# Antibody swaps against a SnoaL-like domain protein

The target is a bacterial SnoaL-like domain-containing protein: MTRIEQNKQIVNAAFDHAEKGNLEGFLKALSQDFKWTTTGSTGVSGTYDVQGLINEYFPKITASFESMPVIVPDKIIADENHVIRLGHGEGGVAKNGLEYNNIYCFVIEVENEKIKSITEYCDTALVEKAELGQYQISEN

The starting antibody Fv, numbered sequentially along each chain: VH: EVQLQQSGTVLARPGASVKMSCEASGYIDFFMSFHWVKQRPGQGLEWIGAIELFNGETSYIQKFKGKAKLTAVTSTTSVYMELSSLTNEDSAVYYCTLKPNIGGPLYWGQGTLVTVSA VL: EIVLTQSPVTLSVTPGDSVSLSCRASRDVSIVLHWFQQTSHESPRLLIKYISERDSGIPSRFSGSGSGTDFTLSINSVETEDFGMYFCQQVYKGIRTFGGGTKLEIK

All structures and binding effects here are model predictions, and experiments might show something different.

## The rim of the interface

Variant 1. What happens when heavy T58Y and light G94Y add two tyrosines to the starting design, our first reference?

Prediction: Computed binding goes down, so the reference stays. Heavy Y58 in CDR-H2 gains a backbone hydrogen bond to target S138. In CDR-L3, where glycine only grazes the target, light Y94 rests on target K95 and hydrogen-bonds to the Q136 backbone. However, light V91 loses contact with target E66. This pair cannot show which swap is responsible.

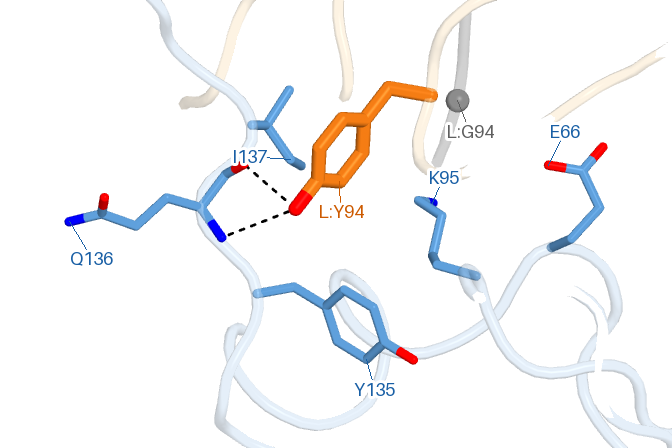
Light G94Y near target K95 and Q136, with the old side chain gray, the new one orange and target residues blue. Dashes in these pictures mark polar contacts in a single prediction; a bond that most other predictions lack is treated as absent in the text.

Variant 2. How does the design respond to heavy D29P with heavy S59T?

Prediction: Computed binding holds steady, and neither swap is kept. In CDR-H1, proline settles against target G21, which the aspartate only brushes. Heavy position 59 makes no lasting target contact as either serine or threonine.

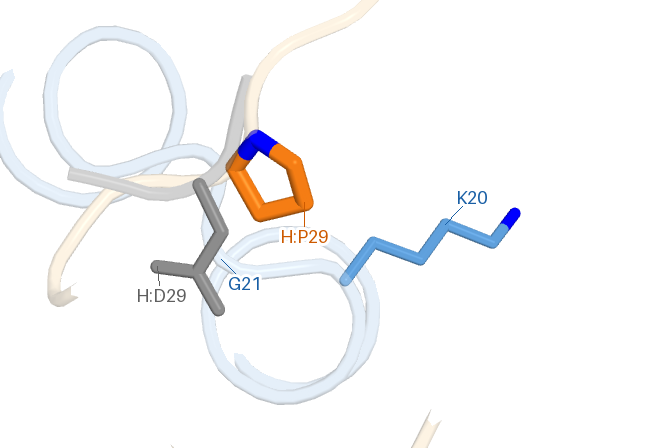
Heavy D29P beside target K20 and G21.

## CDR-H3 and the patch around target M68

Variant 3. What does heavy N101L do in CDR-H3?

Prediction: It is predicted to strengthen binding, and this variant becomes the reference. Asparagine offers a backbone-to-backbone hydrogen bond with target M68. Leucine keeps that bond and also nestles against target T62, F65 and M68. This largely nonpolar patch probably suits a hydrocarbon side chain better than a polar amide.

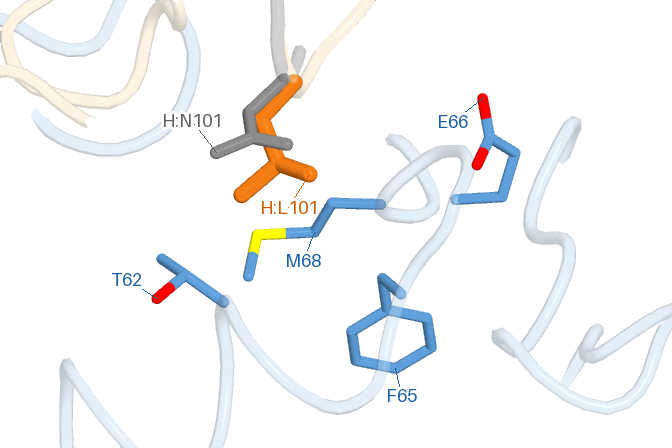
Heavy N101L among target T62, F65, E66 and M68.

## CDR-H1 and CDR-H2

Variant 4. What follows from pairing heavy D29N with heavy F30W?

Prediction: Computed binding is about the same, leaving the reference in place. Heavy N29 adds a hydrogen bond to the target K20 backbone. The larger ring of heavy W30 reaches target F58 as well as L23, but this position's backbone bond to target G21 disappears. Gains and losses may cancel.

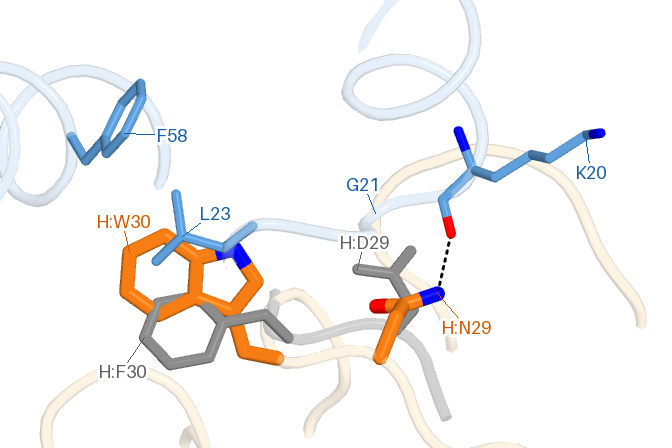
Heavy D29N and F30W near target K20, G21, L23 and F58.

Variant 5. Does removing a charge with heavy E57M matter?

Prediction: No real change in binding is expected, and glutamate stays. Methionine lies against target I137 and S138 as glutamate does, but gives up the hydrogen bond to S138. Heavy F54 also loses touch with target F58. The charge here seems dispensable.

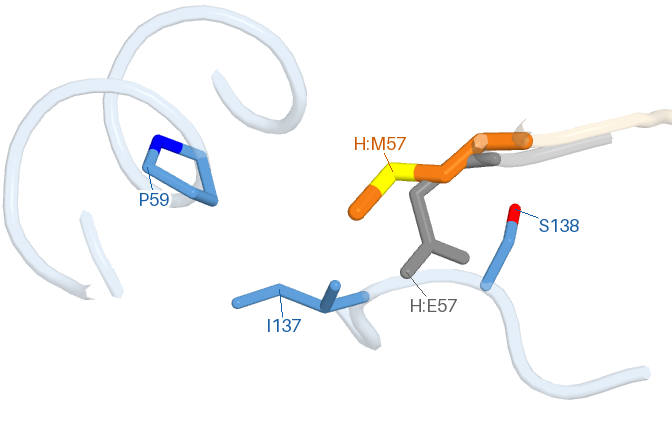
Heavy E57M beside target I137 and S138.

Variant 6. What comes of placing a large ring in CDR-H2 with heavy N55W?

Prediction: Modelled binding stays level, so the swap is set aside. Asparagine skims target P59 and T62, whereas tryptophan covers both, reaches F58 and hydrogen-bonds to the backbone of target I54. Heavy Y27 gains a bond to the target N22 backbone, while heavy F54 loses target F58. The tryptophan may partly take over its neighbour's job.

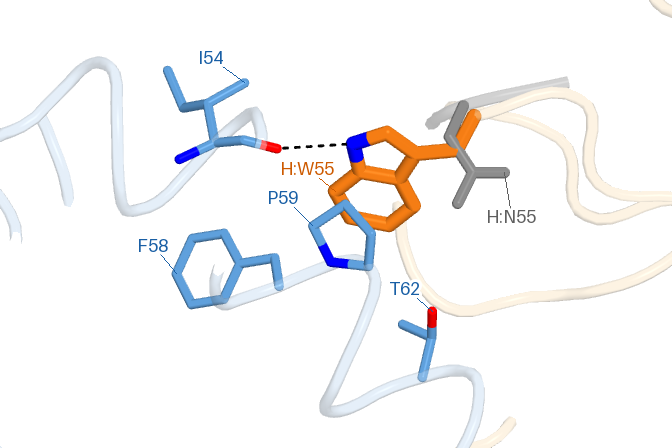
Heavy N55W with target I54, F58, P59 and T62.

## CDR-L3 and the heavy loops

Variant 7. How do heavy F31L and light G94N fare together?

Prediction: The pair is predicted to weaken binding and is dropped. Heavy F31 sits against target F58 and T62, but the smaller leucine scarcely reaches T62. Light N94 only grazes target K95. Heavy Y27 also loses its bond to target K20, and heavy F54 its contact with target F58. Lost packing is a plausible cause, though either swap could contribute.

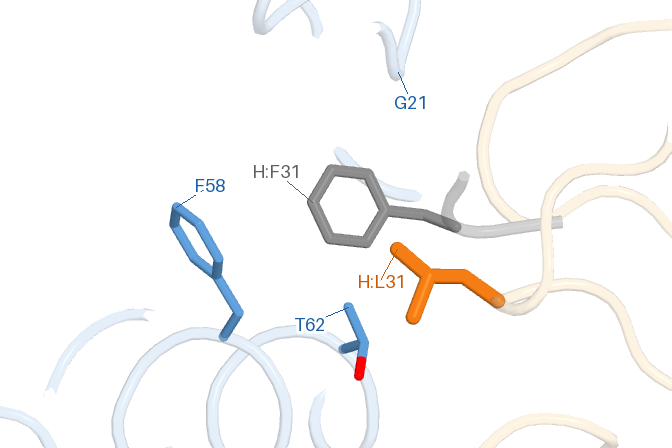
Heavy F31L near target G21, F58 and T62.

Variant 8. What is the effect of heavy E52N with light G94K?

Prediction: Computed binding goes down sharply, and the reference stands. Heavy position 52 hardly meets target T62 in either form. Light K94 now lies against target K95, and heavy E57 loses target I137. Removing an acid while placing one lysine beside another may create repulsion, but the two effects are not separated.

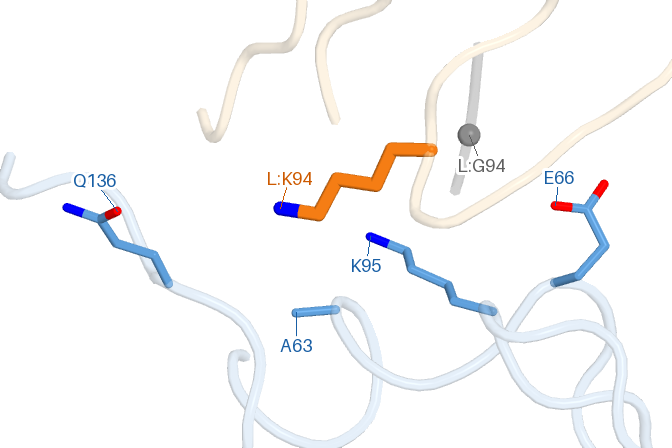
Light G94K near target E66, K95 and Q136.

Variant 9. What does light G94F do alone?

Prediction: It is predicted to diminish binding, so glycine remains. The ring adds contacts with target K95 and Y135, which do not explain the decline. Perhaps CDR-L3 needs a backbone shape that glycine adopts more easily than other residues.

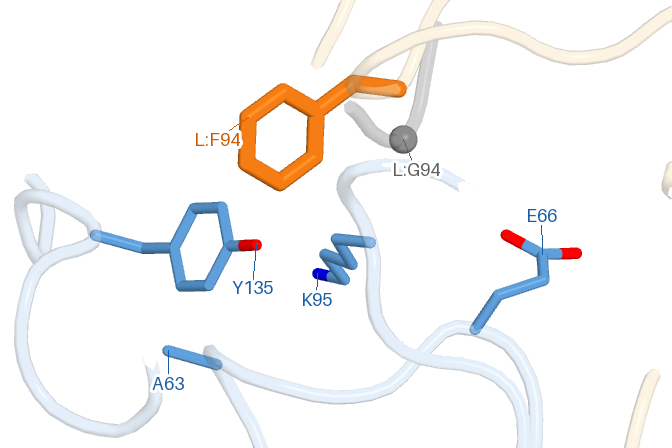
Light G94F beside target K95 and Y135.

## The heavy-chain edge

Variant 10. Where do heavy D29S and heavy F30I leave the design?

Prediction: Computed binding is essentially unchanged, and neither is carried forward. Serine loosens the contact with target G21. Isoleucine retains target L23 but loses the backbone bond to G21. Elsewhere, heavy E52 gains a salt bridge with target K95, while heavy F31 parts from target F58.

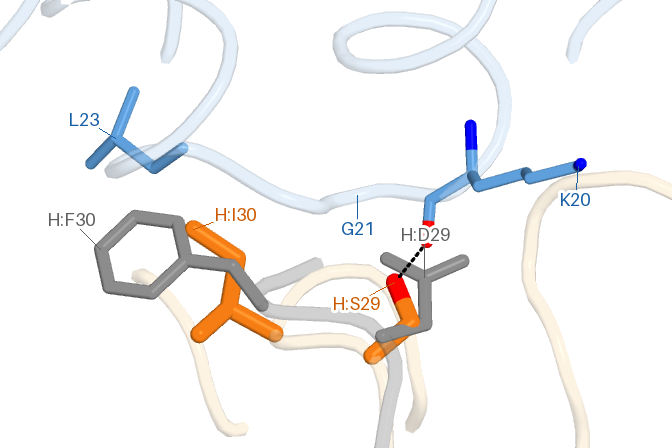
Heavy D29S and F30I near target K20, G21 and L23.

Variant 11. How does heavy T58Q affect CDR-H2's contribution?

Prediction: Expected binding stays much the same, as does the reference. Threonine only brushes target E139, and glutamine finds no steady partner, suggesting that neither contributes much.

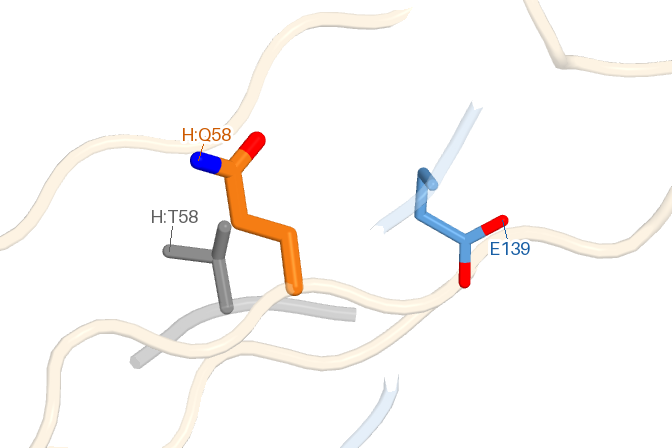
Heavy T58Q near target E139.

## CDR-H3 and the light loops

Variant 12. What happens when heavy L101D introduces an acid?

Prediction: The swap is predicted to weaken binding greatly, and leucine stays. The variant cannot be placed reliably on the target, so its contacts are unknown. Leucine's partners, target T62, F65 and M68, offer no positive charge, and burying a carboxylate among them would probably be costly.

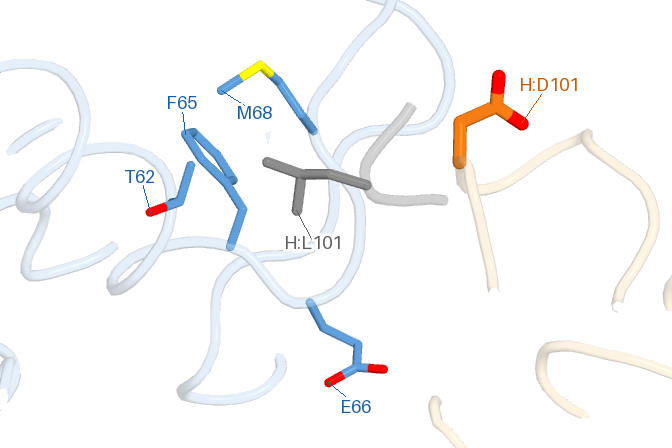
Heavy L101D laid onto the reference pose, with target T62, F65, E66 and M68.

Variant 13. What results from heavy F30S combined with light S30R?

Prediction: Computed binding hardly moves, and the pair is not adopted. Heavy S30 gives up most of the contact with target G21 and L23. In CDR-L1, light R30 keeps target G97 and adds hydrogen bonds to N96. Light V32 shifts from target E66 to G97, light K93 gains target Y135, and heavy Y27 loses target K20. Light-chain gains may offset heavy-chain losses.

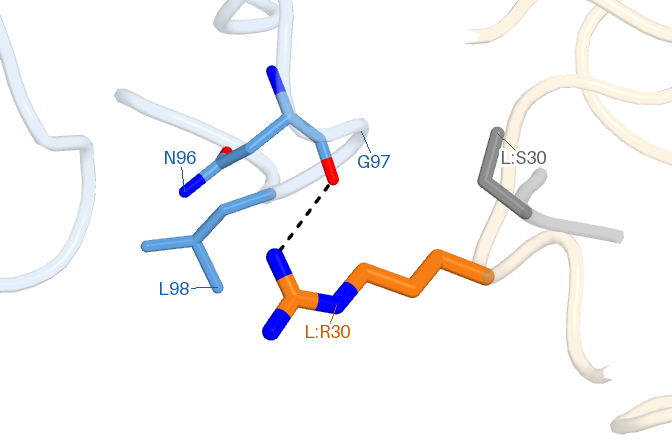
Light S30R beside target N96, G97 and L98.

Variant 14. How does leucine's isomer perform in heavy L101I?

Prediction: Computed binding goes down, so the reference keeps leucine. Isoleucine touches the same three target residues and preserves the backbone bond to M68, while light K93 gains target Y135. The contacts leave the drop unexplained. Branching closer to the backbone may fit this patch less well.

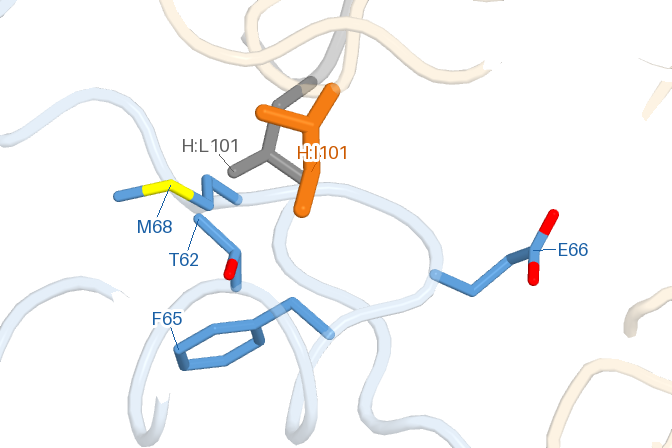
Heavy L101I among target T62, F65 and M68.

Variant 15. What does light G94Y do without an accompanying swap?

Prediction: Binding is predicted to diminish, and the swap is discarded. Tyrosine leans on target K95 and I137, adding contact where glycine has little. Every variant replacing this glycine, whether with an aromatic, polar or charged residue, fares worse, consistent with a backbone preference.

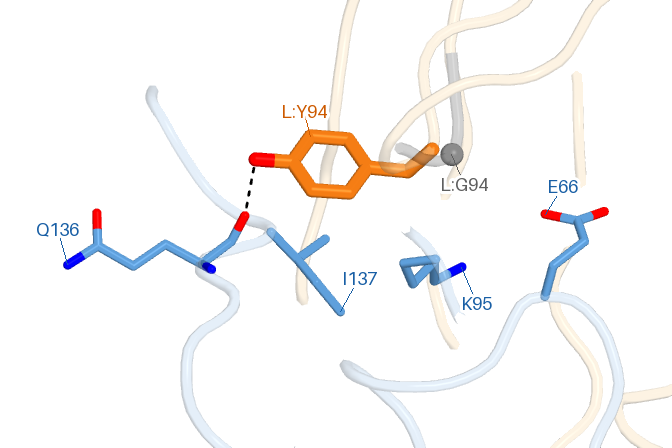
Light G94Y near target K95, Q136 and I137.

Variant 16. What is the result of heavy G103R with light K93Y?

Prediction: Together they are predicted to boost binding, giving a new reference. Heavy R103 reaches target G91 and hydrogen-bonds to its backbone, where glycine has no steady contact. Light Y93 preserves the backbone bond with target K95, lies against N96 and Y135, and hydrogen-bonds to E131. A ring tipped with a hydroxyl seems suited to that mixed surface, but the credit belongs to the pair.

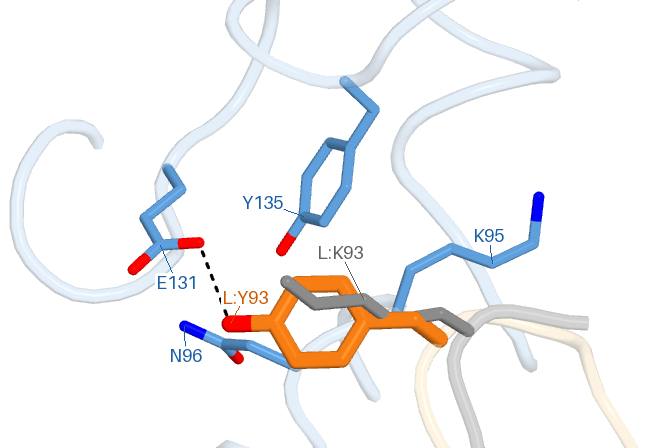
Light K93Y with target K95, N96, E131 and Y135.

## The helices bearing target L23 and F58

Variant 17. What happens when heavy F30I and heavy F54I replace two rings with branched chains?

Prediction: Computed binding goes up, and both swaps join the reference. Heavy I30 keeps target L23 but loses the backbone bond to G21. Heavy position 54 retains target F58 and P59 and trades target I54 for T62, which heavy F31 releases. Compact side chains may fit these helices better. Variant 10, with F30I and no predicted gain, hints that F54I matters more, but neither swap is tested alone.

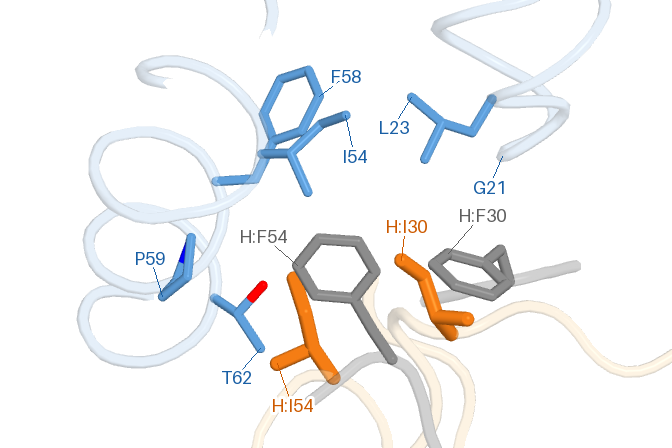
Heavy F30I and F54I near target L23, F58, P59 and T62.

## The whole interface

Variant 17 is the best design, with far stronger predicted binding than the start. It carries heavy F30I, F54I, N101L and G103R, plus light K93Y.

Its sequence: VH: EVQLQQSGTVLARPGASVKMSCEASGYIDIFMSFHWVKQRPGQGLEWIGAIELINGETSYIQKFKGKAKLTAVTSTTSVYMELSSLTNEDSAVYYCTLKPLIRGPLYWGQGTLVTVSA VL: EIVLTQSPVTLSVTPGDSVSLSCRASRDVSIVLHWFQQTSHESPRLLIKYISERDSGIPSRFSGSGSGTDFTLSINSVETEDFGMYFCQQVYYGIRTFGGGTKLEIK

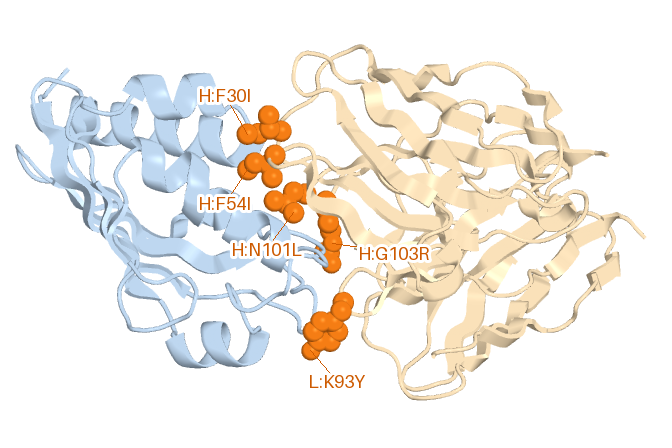
The final complex, with the target pale blue, the binder pale orange and side chains that differ from the start as orange spheres.

The predictions most clearly favor leucine at heavy 101, against target T62, F65 and M68. They also favor two pairs of residues. Isoleucines at heavy 30 and 54 cover target L23 and the F58, P59 and T62 surface. Arginine at heavy 103 reaches target G91, while its companion tyrosine at light 93 meets target N96, E131 and Y135.

Other contacts are present at both start and finish, though no swap tests them. Heavy K99 and light R96 form salt bridges with target E66, light I31 and Y50 rest on target V93, and heavy I102 touches target E19.

The predictions argue against aspartate or even isoleucine at heavy 101, and against replacing glycine at light 94. Heavy F31 and E52 are sensible to retain, although that evidence comes only from paired swaps. Extra contacts at heavy 29 or 55 bring no computed gain, so the modelled interface appears to reward side chains that fit more than side chains that simply touch more of the target.